# Designing a nanobody against a head-to-tail stopper

The target is the head-to-tail stopper from Nocardioides sp. JQ2195.

Target sequence: MRRIVVTHVQVTETTDDYGNTVTVETPVDVPRCLLAPRSSTERTDPHSPAVISGSQLYMPARSTPPAPADYFLIDGKRYDAEGEPGVWPGRGIEVAVKHIP

Starting nanobody, numbered sequentially along the chain: QVQLVESGGGLVQAGGSLRLSCAASGANSNLFYMTWFRQAPGKEREFVAAVLRGEVDPTYLPSVKGRFTISRDNAKNTVYLQMSSLKPEDTAVYYCGGSKYYIRSPNFTPDYWGQGTQVTVSS

Predicted starting complex, target first:
């Protein structure tokens, strides 16, 4: 399985010189990640086909886990995190992600 | 140092089209935020369009939305502005700008600028 570089876009808030709250987006390149497809086989309608709805991102243990507003750029495509990251100290971080067209 | 070089400007009749290019070069030139501004004689420089790396979150000046399209080619480290349905009021020097991060503020100014390319739209 091939390791890739993923851009973790960290989204934070700060205060400008006039006291306004502003959002700052800071890209951080994270090497040695894995991206794997995740399928959903749950059916809410028995006549609907199963849907491939997202991916699982695996990040090295030393990486910063995503905060709720963070997102990822992978091969020029945006992926948002779904739910809380799984943090395994000393082993890695796993994040359910969904491609945003 | 990051260098931005615009090209593709020129003289075009109203209703016509142009494609501007902005090539980024130099160490660490894969900028996160890329933008186009323009400045007409006697007017303040105004925002035209911006996009993040990977063509994420494109934004436009309301008066050009639907006529102009910003895009990026990551392999060429180049940003484009496709201009269609051009009007005489689009006449300006167009500047490419960029930065390594993005601040969501109306006063955000990119760190790097090109020298500009002239677009002239005749009636």
């Amino acid at each position: 399985m091939r390791r890739i570089v993923v851009t973790h876009v960290q989204v934070t808030e700060t205060t400008d010189d006039y006291g306004n709250t502003v959002t700052v987006e800071t890209p951080v390149d994270v090497p040695r990640c894995l991206l794997a497809p995740r399928s959903s086989t749950e059916r809410t309608d028995p006549h609907s086909p199963a849907v491939i709805s997202g991916s699982q991102l695996y990040m090295p243990a030393r990486s910063t886990p995503p905060a709720p507003a963070d997102y990822f750029l992978i091969d020029g495509k945006r992926y948002d995190a779904e739910g809380e990251p799984g943090v395994w100290p000393g082993r890695g971080i796993e994040v359910a992600v969904k491609h945003i067209p | 140092q990051v260098q931005l070089v615009e090209s593709g400007g020129g003289l075009v009749q109203a209703g016509g089209s142009l494609r501007l290019s902005c090539a980024a070069s130099g160490a660490n030139s894969n900028l996160f935020y890329m933008t186009w501004f323009r400045q007409a004689p006697g007017k303040e420089r105004e925002f035209v369009a911006a996009v993040l790396r990977g063509e994420v979150d494109p934004t436009y000046l309301p008066s050009v939305k639907g006529r102009f399209t910003i895009s990026r080619d990551n392999a060429k480290n180049t940003v484009y502005l496709q201009m269609s349905s051009l009007k005489p009021e689009d006449t300006a020097v167009y500047y490419c700008g960029g930065s390594k991060y993005y601040i969501r503020s109306p006063n955000f100014t990119p760190d790097y600028w090109g020298q500009g390319t002239q677009v002239t739209v005749s009636s």

All structures and outcomes here are model predictions, and none comes from an experiment.

## Round 1: Pro106 and Asn107

Alanine in place of Pro106 and serine in place of Asn107 are predicted to be tolerated. Neither CDR3 position has a steady target contact before or after, which may explain the indifference. The starting design remains the reference, the best design so far.

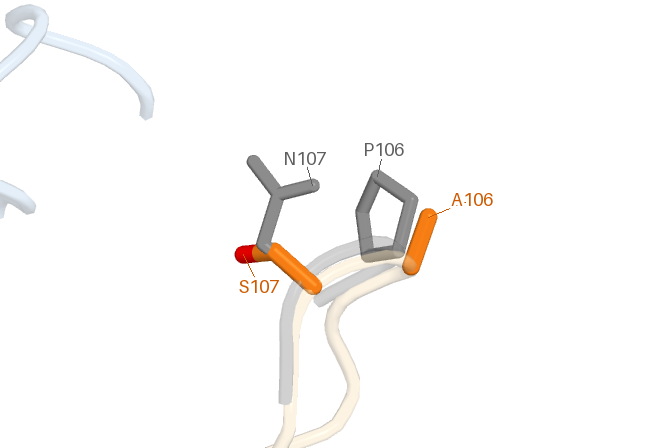
Alanine 106 and serine 107, with old side chains gray and new ones orange; target residues, blue in these close-ups, are too distant to appear here. In every panel, a dashed line is a polar contact in that particular model; the description keeps to bonds found in a majority of the models.

## Round 2: Leu52, Gly54 and Ser105

With histidine in place of Leu52, tyrosine in place of Gly54 and lysine in place of Ser105, the nanobody is a far poorer predicted binder. In the reference, CDR2's Leu52 grazes target Glu25 and Tyr71, Gly54 grazes target Gly76, and CDR3's Ser105 rests on target Val22. The variant has no reliable placement, perhaps because of added bulk, and is dropped.

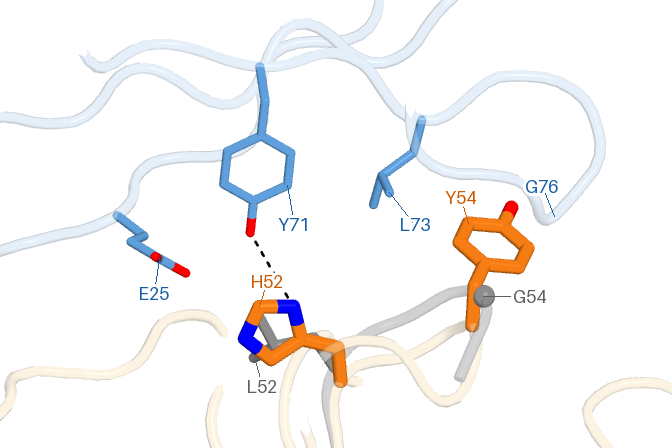
Histidine 52 and tyrosine 54 near target Glu25, Tyr71, Leu73 and Gly76.

## Round 3: Arg53, Lys100 and Ile103

Asparagine in place of Arg53, isoleucine in place of Lys100 and glutamate in place of Ile103 are predicted to be severely damaging, and are discarded. Arg53 in CDR2 normally hydrogen-bonds to target Thr7 and forms a salt bridge with Asp29. In CDR3, Lys100 brushes target Pro27, while Ile103 lies against target Val22 and Val24. Losing a charge pair and putting an acid on two valines could each explain why no convincing complex emerges.

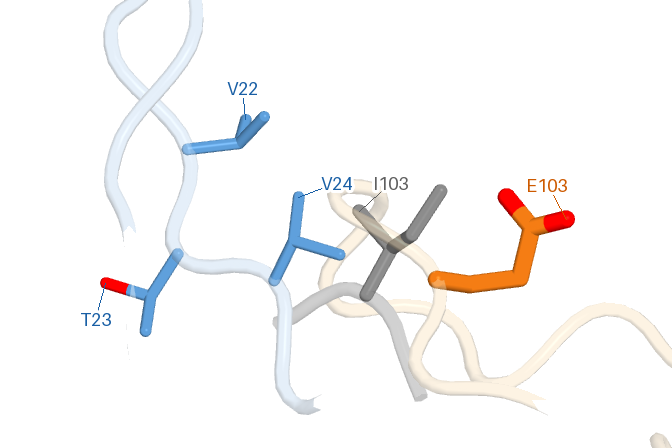
Glutamate 103, overlaid on the reference pose, beside target Val22, Thr23 and Val24.

## Round 4: Phe32, Arg53 and Arg104

Leucine in place of Phe32, tyrosine in place of Arg53 and glutamine in place of Arg104 make the design much less likely to bind, by the model. CDR1's Phe32 ordinarily covers target Val9, Glu25 and Pro27, and CDR3's Arg104 forms a salt bridge with that same Glu25. The variant gives up the aromatic ring and both arginine charges together, so its uncertain placement has several possible causes. The reference stands.

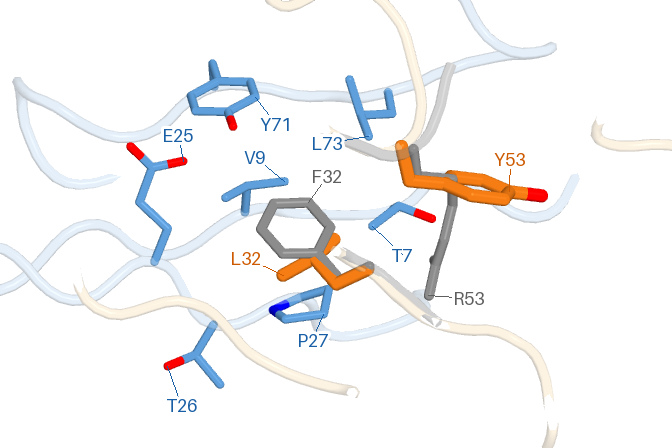
Leucine 32 and tyrosine 53, overlaid on the reference pose, near target Thr7, Val9, Glu25 and Pro27.

## Round 5: Leu52

Asparagine in place of Leu52 is predicted to be very harmful. Although the leucine only skims target Glu25 and Tyr71, this single mutation leaves the model unable to place the nanobody confidently. A nonpolar side chain may be needed to sit beside the tyrosine ring or to support CDR2. Leucine stays.

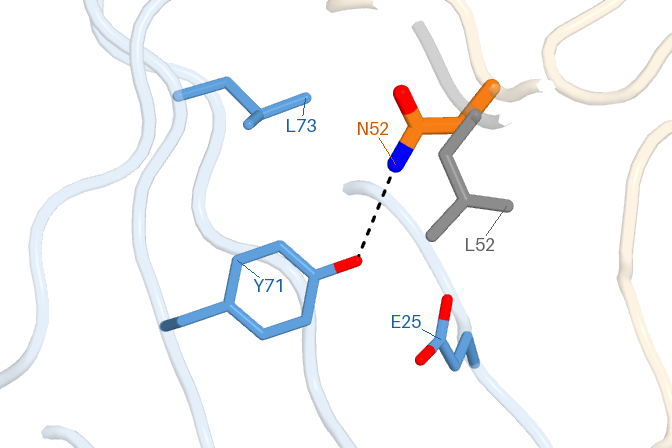
Asparagine 52 near target Glu25, Tyr71 and Leu73.

## Round 6: Arg53 and Tyr102

Glycine in place of Arg53 and aspartate in place of Tyr102 give a much poorer predicted binder, which is set aside. Tyr102 in CDR3 leans on target Glu25 and shares a backbone hydrogen bond with it. Aspartate would bring like charges together there, while glycine cannot pair with target Asp29. Either could account for the lack of a trustworthy pose.

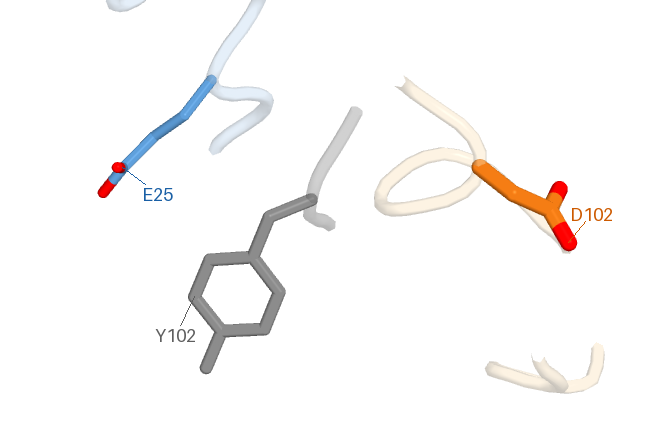
Aspartate 102, overlaid on the reference pose, beside target Glu25.

## Round 7: Gly54 and Ile103

Serine in place of Gly54 and valine in place of Ile103 are predicted to be harmless. The serine reaches target Leu73, and the valine keeps both contacts with target Val22 and Val24, as suits a similar branched, nonpolar residue. Binder Arg104 also settles against target Glu25. These additions bring no clear gain, so the reference is unchanged.

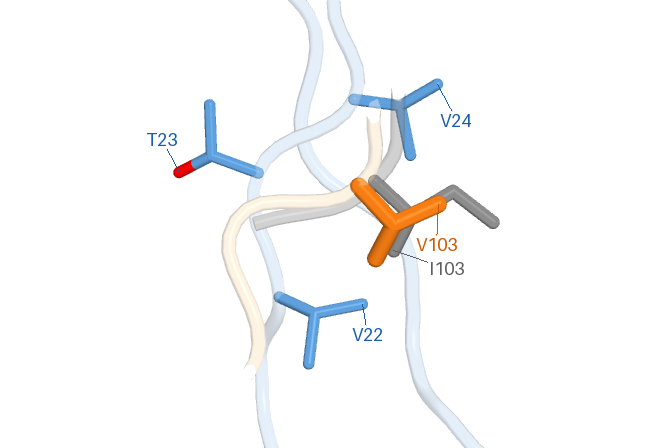
Valine 103 beside target Val22, Thr23 and Val24.

## Round 8: Gly54

By the model, glutamate in place of Gly54 leaves the nanobody far less likely to bind. The glycine lightly touches target Gly76, whereas the variant finds no dependable pose and is rejected. Since serine fits in Round 7, the likely problem is glutamate's length or its charge near target Asp75.

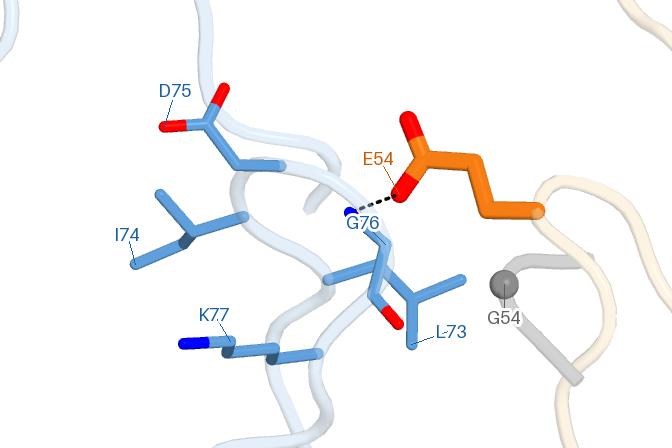
Glutamate 54 beside the target stretch from Leu73 to Lys77.

## Round 9: Lys100, Tyr101 and Ser105

Arginine in place of Lys100, alanine in place of Tyr101 and threonine in place of Ser105 are predicted to be damaging. Within CDR3, position 100 still brushes target Pro27, and position 101 still skims target Glu25, Thr26 and Pro27. Threonine 105 makes only a glancing contact with target Val22, where serine sits snugly. That loosening may contribute, though the mutations are not separated. None is kept.

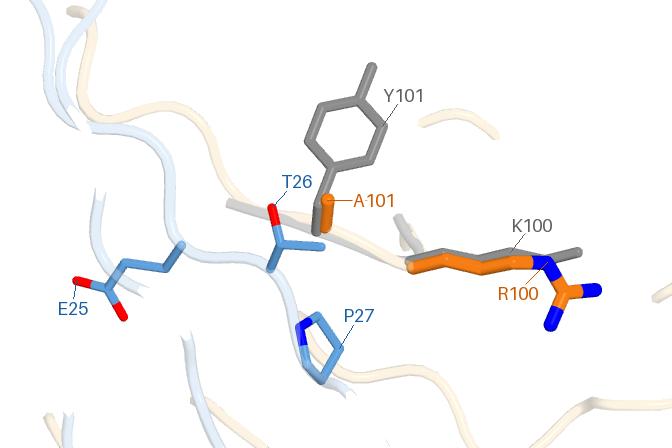
Arginine 100 and alanine 101 near target Glu25, Thr26 and Pro27.

## Round 10: Phe32 and Leu52

The combination of glycine in place of Phe32 and isoleucine in place of Leu52 is predicted to be highly harmful and is not retained. No credible complex is found. Isoleucine preserves the nonpolar character near target Tyr71, so suspicion falls mainly on the glycine, which removes the ring covering target Val9, Glu25 and Pro27.

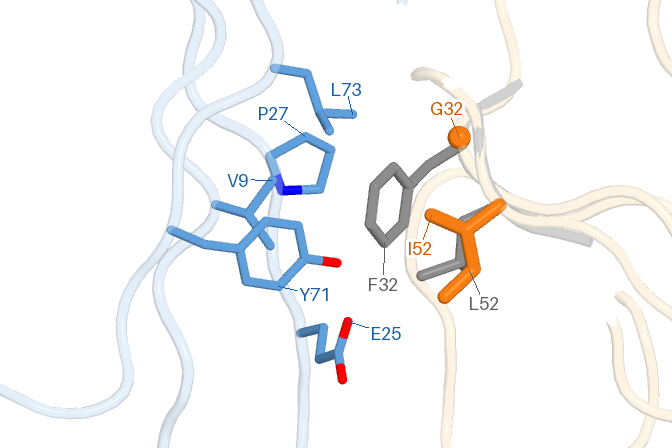
Glycine 32 and isoleucine 52, overlaid on the reference pose, near target Val9, Glu25, Pro27 and Tyr71.

## Round 11: Arg104

Methionine in place of Arg104 yields a poorer predicted binder. It retains the backbone hydrogen bond and packing with target Thr23, but has no charge to form the salt bridge with Glu25. This single mutation suggests that the charge pair adds something even when the pose survives without it. Arginine is kept.

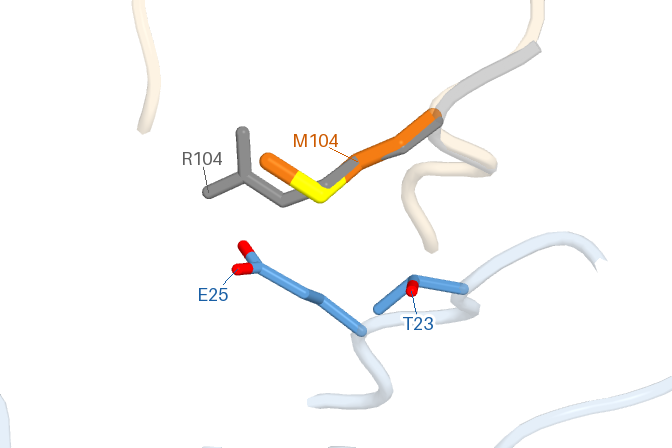
Methionine 104 beside target Thr23 and Glu25.

## Round 12: Tyr101 and Asn107

Valine in place of Tyr101 and tyrosine in place of Asn107 are predicted to be advantageous. Valine sits firmly on target Thr26, which the larger tyrosine only grazes. The new Tyr107 reaches Tyr18 in a target loop, giving an aromatic contact to a position that had no steady partner. Either or both could supply the gain, and this variant becomes the reference.

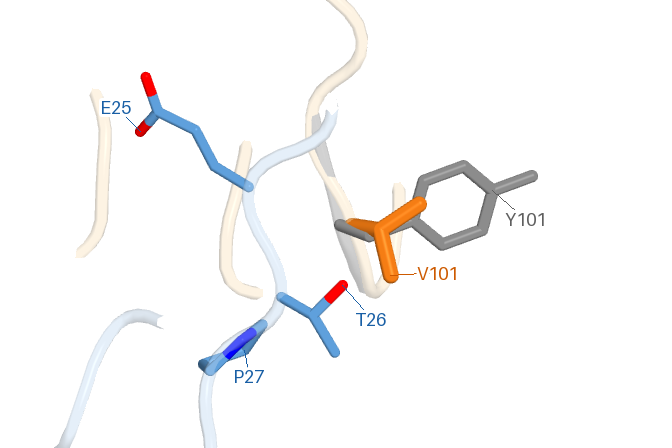
Valine 101 beside target Glu25, Thr26 and Pro27.

## Round 13: Tyr33

With leucine in place of Tyr33, the model finds the design more likely to bind. Neither residue at this CDR1 position touches the target steadily. Elsewhere, binder Arg104 gains packing on target Glu25, while Tyr102 loses its packing there and Ile103 loses target Val22. These shifts do not clearly explain the gain, which may be indirect. Leu33 joins the reference.

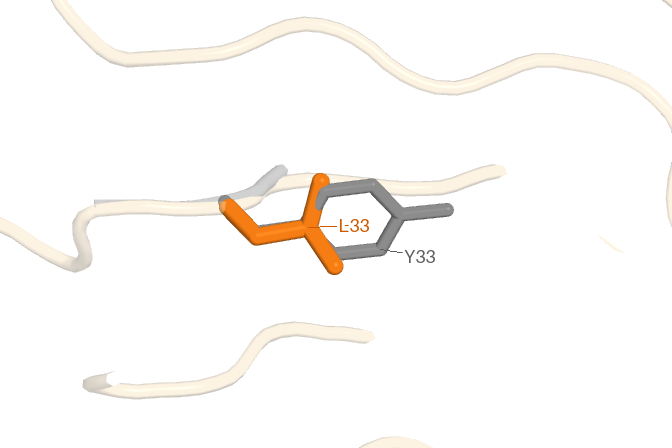
Leucine 33, with no target residue close enough to be drawn.

## Round 14: Glu55

Aspartate in place of Glu55 is predicted to be tolerated. Neither acid has a steady target contact from this CDR2 position, so side-chain length seems to matter little in the present pose. The reference keeps glutamate.

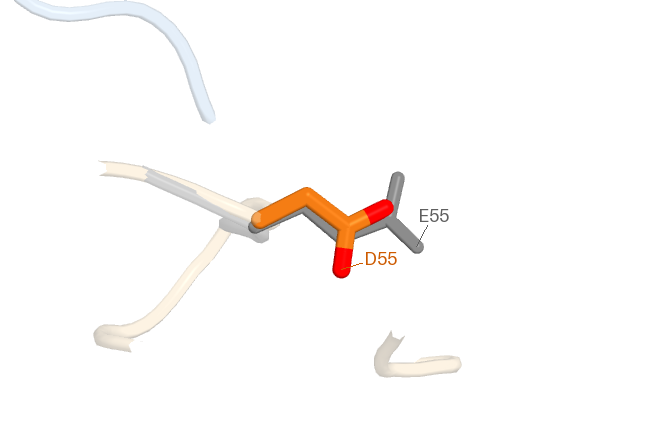
Aspartate 55, with no target residue near enough to show.

## Round 15: Phe32, Ile103 and Arg104

Lysine in place of Phe32, alanine in place of Ile103 and tyrosine in place of Arg104 produce a far poorer predicted binder. The ring over target Val9 and Pro27, the branched chain on Val24 and the charge facing Glu25 all disappear. The model cannot settle on a pose, plausibly because of these combined losses, and the variant is abandoned.

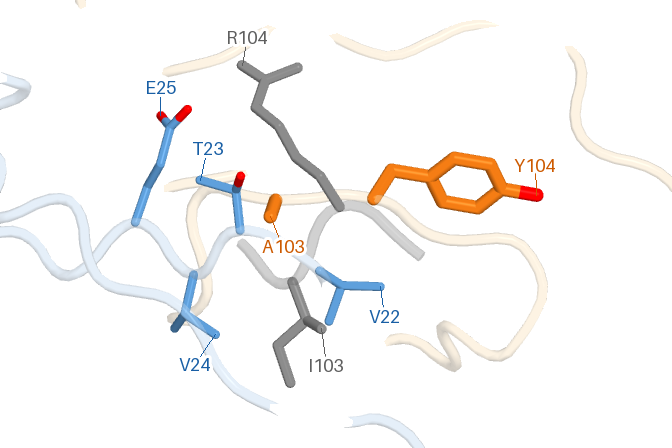
Alanine 103 and tyrosine 104, overlaid on the reference pose, along target Val22 to Glu25.

## Round 16: Leu52, Tyr102 and Arg104

Tryptophan in place of Leu52, arginine in place of Tyr102 and threonine in place of Arg104 are predicted to be strongly damaging. Arg102 keeps the backbone bond to target Glu25 and packs against it, and Thr104 adds a hydrogen bond to the target's Thr23 backbone. Binder Glu55 also gains contacts with target Gly76, Lys77 and His99.

However, the salt bridge from position 104 is gone, Trp52 has no steady contact, and binder Val56 leaves target Leu73. The new contacts apparently do not compensate, and the reference holds.

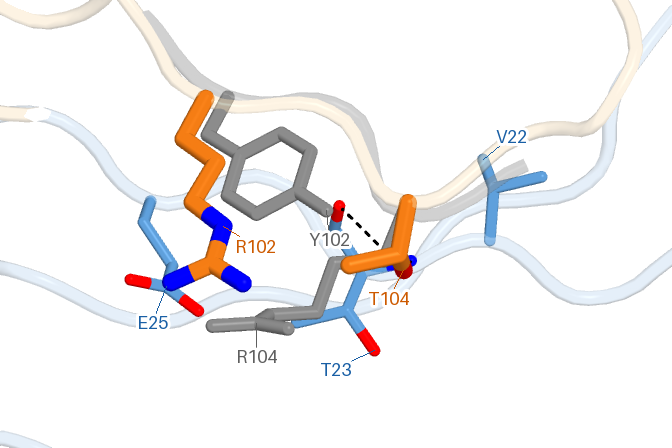
Arginine 102 and threonine 104 near target Val22, Thr23 and Glu25.

## Round 17: Ile103 and Ser105

Glycine in place of Ile103 and alanine in place of Ser105 make binding much less likely, by the model. In the current reference, Ile103 covers target Val24, while Ser105 rests on target Val22 and hydrogen-bonds to Asp16. Removing the nonpolar side chain and the hydroxyl, and perhaps loosening CDR3, may explain the absence of a reliable pose. Neither mutation is carried forward.

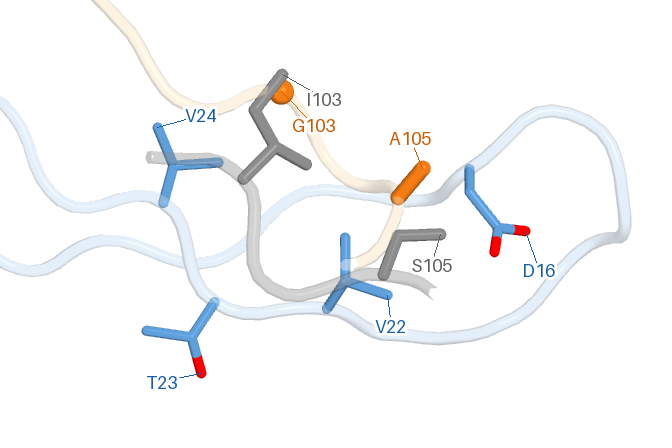
Glycine 103 and alanine 105, overlaid on the reference pose, near target Asp16, Val22 and Val24.

## Round 18: Leu52, Val56 and Asp111

Isoleucine in place of Leu52, glycine in place of Val56 and glutamate in place of Asp111 are predicted to be helpful, and together define the new reference. Ile52 packs against target Tyr71, which leucine only grazes. Gly56 gives up the contact with target Leu73, and position 111 in CDR3 still has no steady partner.

Binder Glu55 now lies against target Lys77, pairs its backbone with Gly76 and hydrogen-bonds to the Arg78 backbone. Glycine's flexibility may let CDR2 adopt this fit, but no mutation can be credited alone. Isoleucine's presence here strengthens the suspicion against Gly32 in Round 10.

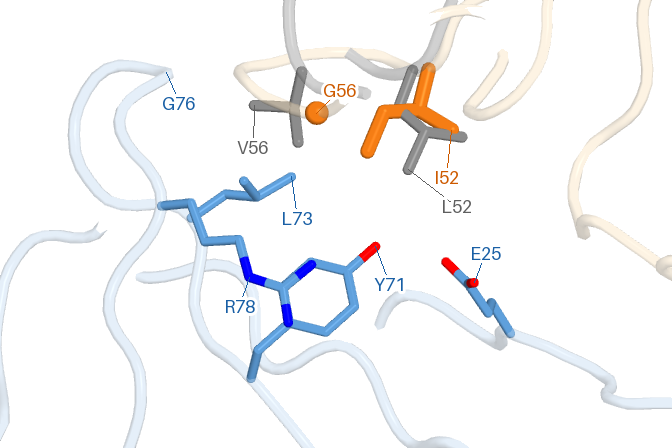
Isoleucine 52 and glycine 56 near target Tyr71, Leu73, Gly76 and Arg78.

## Round 19: Glu55, Val101 and Tyr107

Aspartate in place of Glu55, isoleucine in place of Val101 and asparagine in place of Tyr107 give a poorer predicted binder. Asp55 keeps target Gly76 and Lys77 but lacks glutamate's hydrogen bonds to His99 and the Arg78 backbone. Length may matter now that this position is engaged, unlike in Round 14. Ile101 still packs on target Thr26, while Asn107 only brushes target Asp16 and Tyr18. The losses at 55 and 107 are both plausible causes, and the reference is retained.

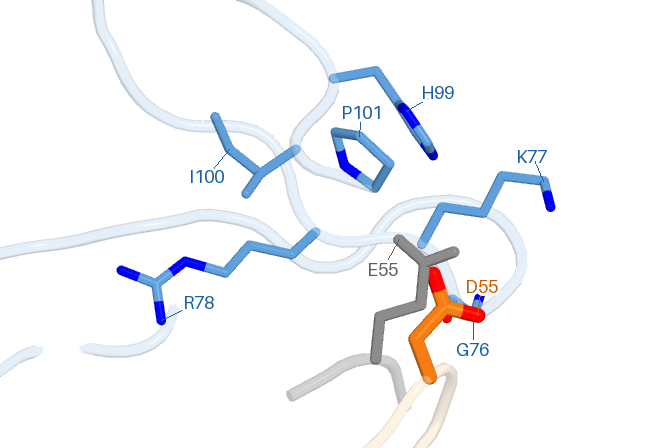
Aspartate 55 near target Gly76, Lys77, Arg78 and His99.

## The final design and what the target favors

The best design is the Round 18 reference, a far better predicted binder than the start, with a confidently modelled interface. It carries Leu33, Ile52, Gly56, Val101, Tyr107 and Glu111.

Final sequence: QVQLVESGGGLVQAGGSLRLSCAASGANSNLFLMTWFRQAPGKEREFVAAVIRGEGDPTYLPSVKGRFTISRDNAKNTVYLQMSSLKPEDTAVYYCGGSKVYIRSPYFTPEYWGQGTQVTVSS

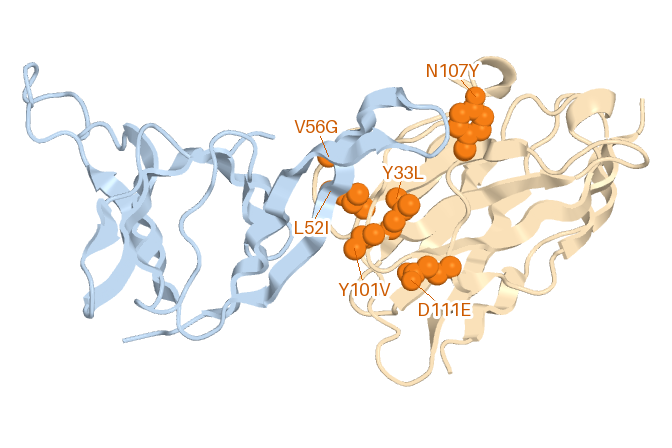
The final complex, with the target pale blue, the binder pale orange and side chains that differ from the start as orange spheres.

The predictions favor a CDR3 lying along the target strand from Val22 to Thr26, held by backbone hydrogen bonds from binder positions 102 and 104. Branched nonpolar residues suit 101 and 103, over target Thr26 and Val24. Arginine at 104 pairs with target Glu25, a small serine at 105 fits against Val22, and tyrosine at 107 reaches Tyr18.

In the other loops, the favored design keeps Phe32 over target Val9, Glu25 and Pro27, and Arg53 opposite target Asp29, although neither is tested alone. It has leucine at 33, an aliphatic residue at 52 against target Tyr71, and a small residue at 54. With glycine at 56, glutamate at 55 reaches target Gly76 to Arg78 and His99.

The clearest things to avoid, from single mutations, are asparagine at 52, glutamate at 54 and loss of the charge at 104. Combined mutations also caution against acids at 102 or 103, and against stripping the side chains from 32, 53 or 103.